# Shaping a minibinder against a Nudix hydrolase domain

The target is a Nudix hydrolase domain-containing protein, and the sequence used here may be just one domain of it. Its binding site combines an aromatic loop, a largely hydrophobic strand leading into a proline-containing loop, and a rim with several lysines.

Target sequence: MAKKSAGLIMFIYKNSDLKIFLVHPGGPYFTKKDEGSWSIPKGLIEDNEDKLATAIREFEEETGLKPTGDFISLGEIIMKSGKIIYAWAFEGKENVKFIFKSNLFEMEWPPSSGKKEKFPEADKFEFFSIDEAKKKINSSQIPLIDKLINHLSHRLHVKS

The binder is a helical miniprotein of 84 residues.

Starting design: DKEKELLKRLLITMIKYTKEVFKFEINDEEDKKKVLKLVDKFTKEERKKLLALFKKLFDAPGNEVEDIFVEIFELMKKFEKEHQ

Predicted complex (target, then binder):
């Protein structure tokens, strides 16, 4: 059965430049990896939980920031594994500040060492330009960025 | 043997990591027990195939890491069915 997750793109305008918020996964499998490694904040949809409510909850859990305002539907993407990611976007404030909060977990590392090490679930965050975001983000998530840009382009034409 | 025990440790670590970082749907205790029993039943060739995927993880581009973990889980399911 395909697993279902929901997530959010937070976007801001900094000096009129569109930036999007991404997080980098923690732990030893990603320590030396950057391009293609970043993701929107997302998490597993619990039984009977609303998809947008899941995306909001997971964003707050990973970042410490409560999403507010209008949420733009970006639809879903389907990964090669059959995993489905439902996504929305919301506009953050240009000077948004928050305390990045990422839960720690413990596991044996290195393998067979008998040593338990603690790692954050996400170890850093950044606001990227669109061009940089497409290089940083997992390639399966690039269509979500394109859907956001398309929506924002239509919004600007309507406002003219 | 050393390969069997290494594979067990790698799979247990994978279960924890994928639950916490990729939010895979995992029951910690049940899945840990299942993995340990399955590895004992697998052939040497099956264990080597799984170990090869773990080696692939360390050199993989960031885009591929989650997909390789999925591949390991799917191969475990395939081998499990072959021993029923």
């Amino acid at each position: 059965m395909a697993k279902k997750s929901a997530g959010l793109i937070m976007f801001i305008y900094k000096n009129s430049d569109l930036k999007i918020f991404l997080v980098h996964p923690g732990g030893p499998y990603f320590t030396k990896k950057d391009e293609g490694s970043w993701s929107i904040p997302k998490g597993l949809i619990e039984d009977n939980e609303d998809k947008l409510a899941t995306a909001i909850r997971e964003f707050e859990e990973e970042t410490g920031l409560k999403p507010t305002g209008d949420f733009i539907s970006l639809g879903e993407i389907i990964m090669k594994s059959g995993k489905i990611i439902y996504a929305w976007a919301f506009e953050g404030k240009e000077n948004v500040k928050f305390i990045f909060k990422s839960n720690l977990f413990e596991m044996e590392w290195p393998p067979s060492s008998g040593k338990k090490e603690k790692f954050p679930e996400a170890d850093k965050f950044e606001f990227f330009s669109i061009d940089e975001a497409k290089k940083k983000i997992n390639s399966s998530q690039i269509p979500l960025i394109d859907k956001l840009i398309n929506h924002l382009s239509h919004r600007l034409h309507v406002k003219s | 043997d050393k390969e069997k025990e290494l594979l067990k440790r790698l799979l247990i670590t994978m279960i924890k990591y994928t639950k916490e970082v990729f939010k895979f749907e995992i029951n910690d205790e049940e899945d840990k027990k299942k993995v340990l029993k399955l590895v004992d039943k697998f052939t040497k060739e099956e264990r080597k195939k799984l170990l090869a995927l773990f080696k692939k993880l360390f050199d993989a581009p960031g885009n591929e890491v989650e997909d390789i973990f999925v591949e390991i889980f799917e191969l475990m399911k395939k081998f499990e069915k072959e021993h029923q």

At the start, binder helix 1 lies along target residues Phe105 to Ser112. Helices 3 and 4 meet the target's aromatic loop at Tyr29, Phe30 and Lys33, and helix 4 also reaches target Lys83 and Ser139.

All structures and outcomes here are computed predictions about the interface, and none has been tested by experiment. Each variant makes several replacements in the best design so far and is compared with it, so the effect of any single replacement can only be inferred.

## Helix 4 and the aromatic loop

The first variant changes phenylalanine 22 to valine, glutamate 25 to tyrosine, glycine 62 to tyrosine and glutamate 66 to aspartate. In that order, the old residues pack on target Phe30, rest on target Leu44, graze the loop around target Gly36 and form a salt bridge with target Lys83. The variant ranks far lower. No reliable pose is predicted, so contacts cannot explain why.

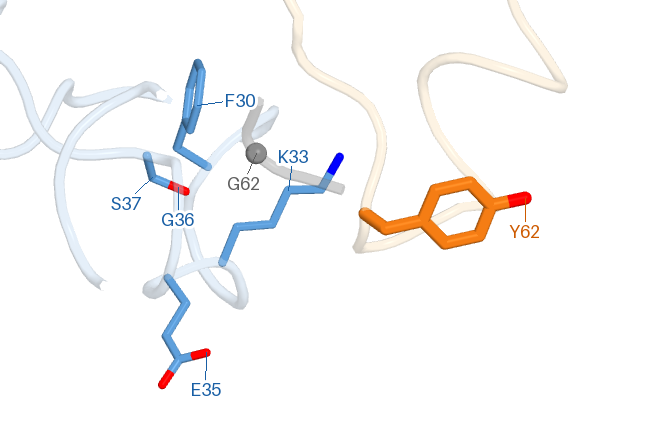
Glycine 62 to tyrosine is overlaid on the earlier pose, with the old residue gray, the new one orange, and target Phe30, Lys33 and Glu35 to Ser37 blue. Throughout, dashed lines are the polar contacts of just the one model drawn; the text counts only contacts that most of the models share.

Next come arginine 9 to phenylalanine, glycine 62 to arginine, glutamate 66 to tyrosine and phenylalanine 69 to tyrosine. Binder Arg9 pairs with target Glu108, while binder Phe69 rests on target Tyr29. This combination comes out far behind in the prediction, again without a dependable pose. Both variants so far enlarge binder Gly62 and replace binder Glu66, making those positions suspects.

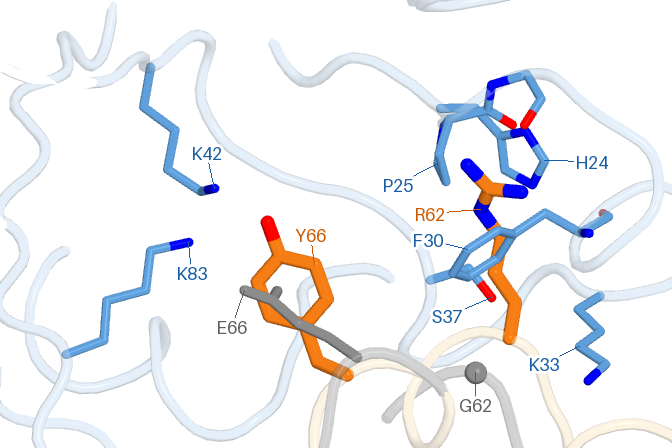
Glycine 62 to arginine and glutamate 66 to tyrosine are overlaid on the earlier pose near target Phe30, Lys33, Lys42 and Lys83.

Another variant takes leucine 6 to tyrosine, asparagine 63 to arginine, valine 65 to methionine and phenylalanine 69 to asparagine. Binder Leu6 grazes target Pro111, binder Asn63 hydrogen-bonds to target Gly36, Asn138 and Ser139, and binder Val65 lies against target Phe30 and Lys33. It scores far below the start. The pose shifts, binder Arg63 makes only a backbone bond to target Glu35, and binder Asn69 loses steady contact. Dismantling the hydrogen-bond network probably outweighs the packing that binder Tyr6 adds.

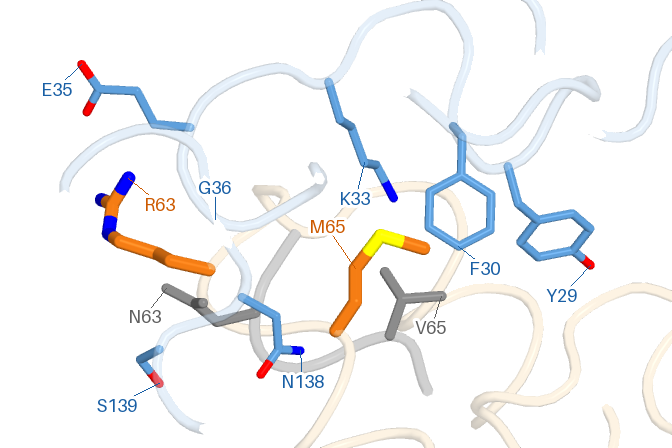
Asparagine 63 to arginine and valine 65 to methionine appear with target Phe30, Lys33, Glu35, Gly36 and Ser139.

Leucine 6 to threonine, arginine 9 to glutamine, leucine 57 to methionine and phenylalanine 69 to leucine follow. Binder Leu57 touches target Tyr29 and bonds through its backbone to target Lys33. The result ranks lower. Binder Met57 preserves both contacts, so likelier costs are the lost salt bridge to target Glu108 and the failure of binder Leu69 to hold target Tyr29.

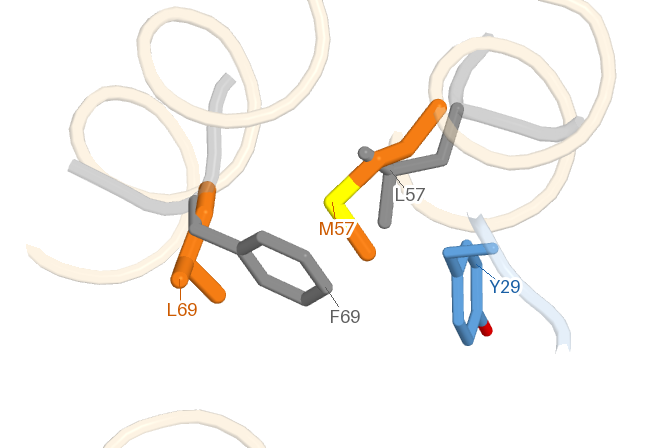
Leucine 57 to methionine and phenylalanine 69 to leucine are shown beside target Tyr29.

## The charged rim

Binder Glu20 packs on target Phe105, close to the like charge of target Glu121. Changing glutamate 20 to arginine, glycine 62 to threonine and valine 65 to glutamate is predicted to be very damaging. Salt bridges form from binder Arg20 to target Glu121 and from binder Glu65 to target Lys33, but binder Ala60 and Asn63 lose backbone bonds to target Lys33 and Gly36. New charge pairs apparently cannot offset a disturbed fit where helix 4 begins.

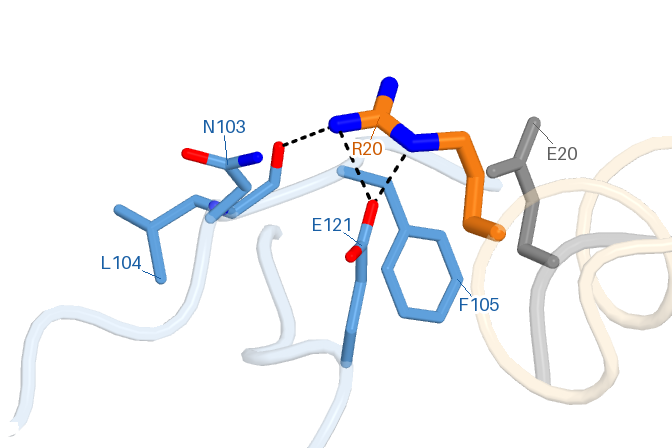
Glutamate 20 to arginine is drawn with target Leu104, Phe105 and Glu121.

The next variant combines phenylalanine 24 to tryptophan, asparagine 63 to aspartate, valine 65 to isoleucine and aspartate 67 to alanine. Binder Phe24, in a loop, only brushes target Lys83, and binder Asp67 has no steady partner. The variant comes out ahead in the prediction, and all four replacements are carried forward.

Binder Asp63 retains bonds to target Gly36 and Ser139 and adds a salt bridge to target Lys80, on which binder Ala67 now packs. Binder Ile65 reaches target Tyr29, and binder Trp24 meets target Met1. The gain plausibly comes from a better-placed negative charge and extra packing around an anchor that largely survives.

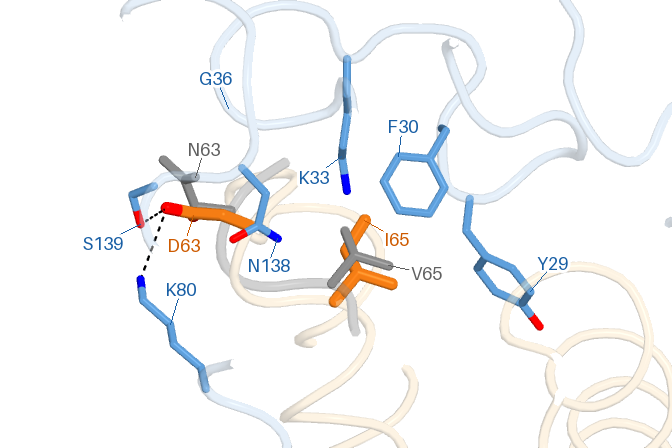
Asparagine 63 to aspartate and valine 65 to isoleucine sit among target Tyr29, Phe30, Gly36, Lys80 and Ser139.

This design then receives tryptophan 24 to aspartate, phenylalanine 69 to tyrosine and valine 70 to proline. Binder Val70 touches target Met1 and Ser81. The variant scores below the best design so far. Binder Asp24 gives up target Met1, and binder Tyr69 makes no steady contact. Proline, which lacks a backbone amide hydrogen, may also strain helix 4.

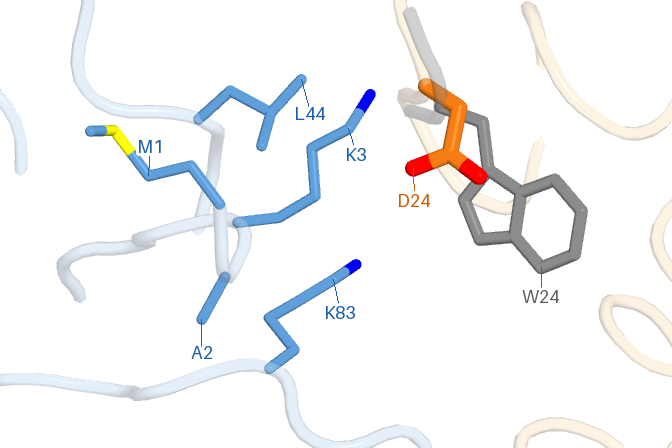
Tryptophan 24 to aspartate is shown near target Met1, Lys3 and Lys83.

Binder Leu10 rests on target Pro111. Leucine 10 to asparagine is paired with three replacements on the contact face of helix 4: isoleucine 65 to leucine, alanine 67 to glutamate and phenylalanine 69 to glutamate. Together they rank much lower. Most contacts persist, although binder Glu69 scarcely reaches target Tyr29. Polar groups in formerly hydrophobic positions may be the cost.

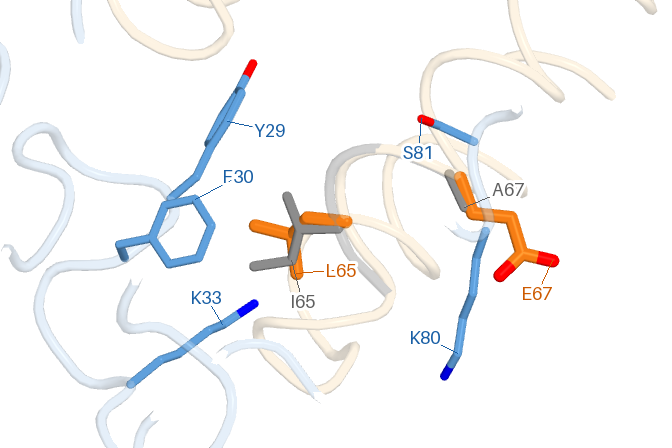
Isoleucine 65 to leucine and alanine 67 to glutamate appear with target Tyr29, Phe30, Lys33 and Lys80.

## Around target Tyr29 and Lys83

Binder Tyr17 hydrogen-bonds to the backbone of target Gly26 and packs on target Gly27, Tyr29, Phe30, Phe105 and Met107. A variant with arginine 9 to serine, tyrosine 17 to isoleucine, phenylalanine 22 to glutamine and valine 70 to leucine falls behind in the prediction. Binder Gln22 keeps the old contacts and binder Ser9 bonds to target Ser112, but binder Ile17 loses target Gly26, Gly27 and Phe30. Tyrosine's reach and hydroxyl probably suit this spot.

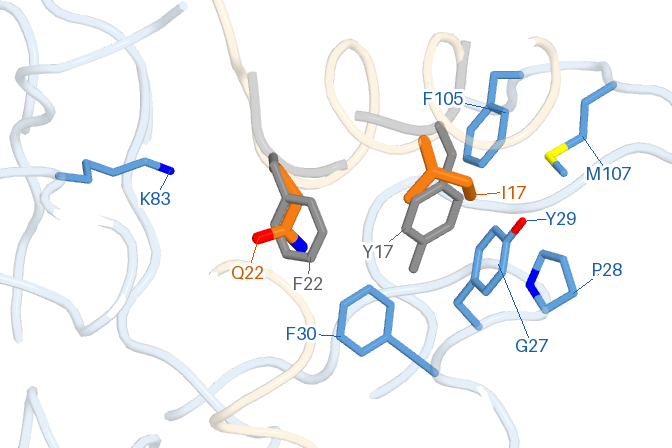
Tyrosine 17 to isoleucine and phenylalanine 22 to glutamine are drawn with target Tyr29, Phe30, Lys83, Phe105 and Met107.

The following variant makes glutamate 5 to aspartate, glutamate 66 to glycine and phenylalanine 69 to tyrosine. Binder Glu5 has no steady contact, whereas binder Glu66 engages target Ser81 and Lys83. It scores far below the best design so far. The salt bridge vanishes, and binder Tyr69 only skims target Tyr29. Glycine's flexibility may loosen the helix as well.

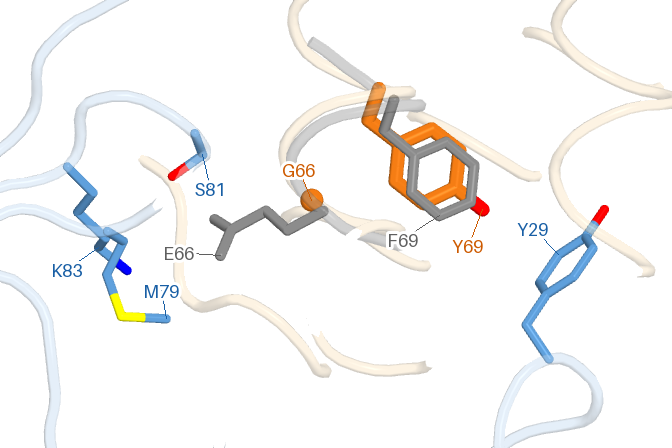
Glutamate 66 to glycine and phenylalanine 69 to tyrosine are shown with target Tyr29, Ser81 and Lys83.

Binder Phe58 packs on target Tyr29 and Trp109, and binder Glu25 now shares a backbone bond with target Met1. The set of tyrosine 17 to leucine, glutamate 25 to alanine, phenylalanine 58 to valine and glutamate 66 to threonine is predicted to be severely damaging. Binder Leu17 holds only target Tyr29 and Phe105, and the other three make little or no contact. The smaller side chains seem unable to span the interface.

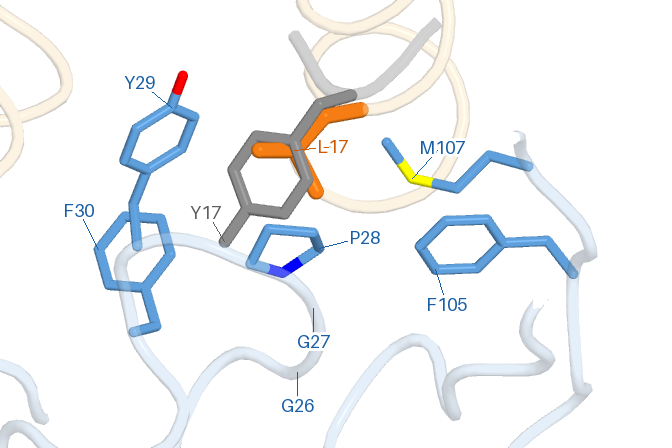
Tyrosine 17 to leucine appears among target Gly26, Tyr29, Phe30, Phe105 and Met107.

Next are leucine 6 to valine, phenylalanine 58 to valine, glycine 62 to lysine and alanine 67 to proline. Of the old binder residues, Phe58 and Ala67 pack on the target, while Leu6 and Gly62 merely brush it. The variant ranks far lower. Binder Lys62 reaches target Glu35 and Gly36, but binder Asp63 loses its backbone bond to that glycine and binder Val58 has no stable partner. Crowding at the loop and lost aromatic packing may both contribute.

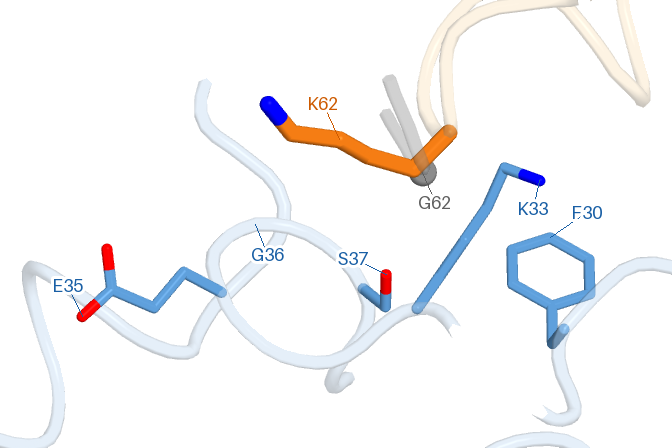
Glycine 62 to lysine is shown beside target Lys33, Glu35, Gly36 and Ser37.

## Helix 1 and the stretch around target Trp109

Binder Thr13 currently touches target Glu108. With threonine 13 to arginine, glutamate 20 to histidine and phenylalanine 69 to valine, the design comes out behind in the prediction. Binder Arg13 adds target Met107 and Pro111, and binder His20 bonds to target Glu121. However, binder Leu10, Lys16 and position 69 all lose packing, which may outweigh those gains.

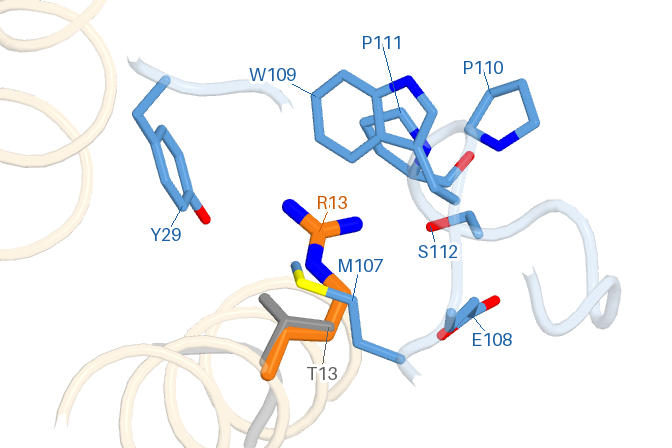
Threonine 13 to arginine is drawn with target Met107, Glu108, Trp109 and Pro111.

Threonine 13 to leucine is then combined with aspartate 59 to tyrosine and isoleucine 65 to tyrosine. Binder Asp59 grazes target Lys33, while binder Ile65 sits on the aromatic loop. This variant scores much lower. Binder Leu13 spreads over target Met107, Glu108, Trp109 and Pro111, yet binder Lys16 and Leu57 lose their contacts. Added bulk may hold neighboring residues away from the target.

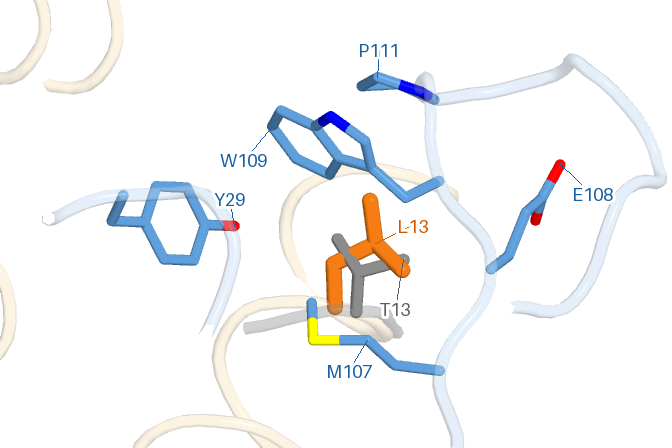
Threonine 13 to leucine appears with target Met107, Glu108, Trp109 and Pro111.

Another variant changes arginine 9 to serine, leucine 10 to isoleucine and threonine 13 to proline, where the old residues together contact target Glu108, Pro111 and Ser112. It ranks higher, and all three replacements are kept.

Binder Ser9 trades the salt bridge for hydrogen bonds to target Ser112. Binder Ile10 stays on target Pro111, and binder Pro13 packs on target Met107 and Glu108. The unchanged binder Phe54 now reaches target Tyr29, Trp109 and Pro111, suggesting that compact side chains let the surfaces settle closer. Binder Ser9 also appears in a lower-ranking variant, so it does not guarantee a gain.

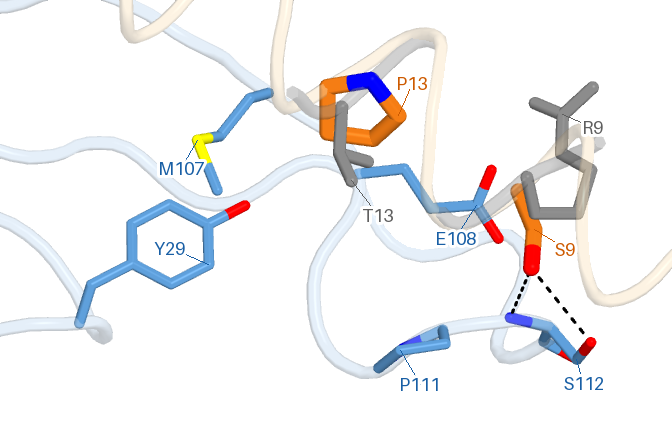
Arginine 9 to serine and threonine 13 to proline are shown with target Met107, Glu108, Pro111 and Ser112.

On this background come leucine 6 to tryptophan, proline 13 to leucine, phenylalanine 22 to leucine and phenylalanine 73 to tyrosine. Binder Phe22 still rests on target Phe30, and binder Phe73 has no steady contact. The prediction puts this variant far behind. Binder Trp6 and Leu13 gain packing, but binder Ser9, Lys16, Leu22 and Phe54 lose target Pro111, Phe105, Phe30 and Trp109, respectively. Bulk on helix 1 again seems to cost contacts elsewhere.

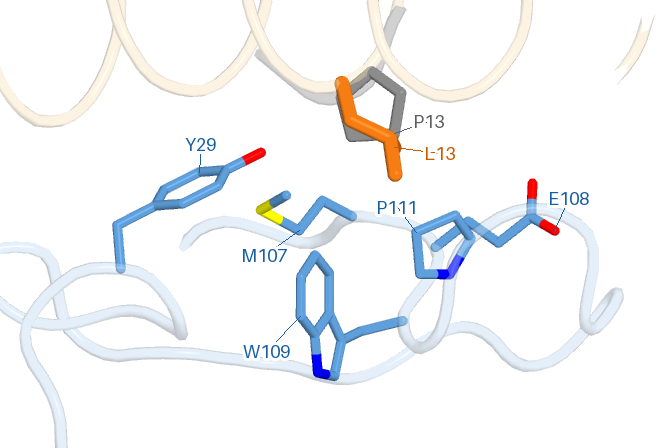
Proline 13 to leucine is drawn beside target Tyr29, Met107, Trp109 and Pro111.

## The whole interface

The best design overall ranks above the start and has a confidently predicted interface. It carries Ser9, Ile10, Pro13, Trp24, Asp63, Ile65 and Ala67.

Final design: DKEKELLKSILIPMIKYTKEVFKWEINDEEDKKKVLKLVDKFTKEERKKLLALFKKLFDAPGDEIEAIFVEIFELMKKFEKEHQ

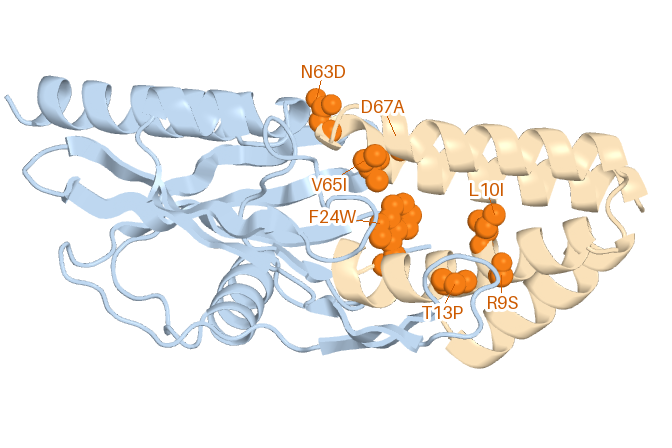
The final complex shows the target in pale blue and the binder in pale orange, with side chains that differ from the start as orange spheres.

The predictions favor an aromatic center, with binder Tyr17, Phe54, Phe58 and Phe69 around target Tyr29 and binder Phe22 on target Phe30. At the rim, they favor acidic binder residues, Asp63 facing target Lys80 and Glu66 facing target Lys83, supported by nonpolar packing from binder Trp24, Ile65 and Ala67. Along target Met107 to Ser112, they prefer the compact binder combination of Ser9, Ile10 and Pro13.

The changes to avoid, though never tested singly, are enlarging binder Gly62, placing long side chains at binder position 13, and replacing binder Tyr17, Phe58, Glu66 or Phe69. Even conservative swaps at the last two occur only in lower-ranking variants. Above all, the predictions favor additions that preserve the aromatic packing and the backbone bond to target Gly36.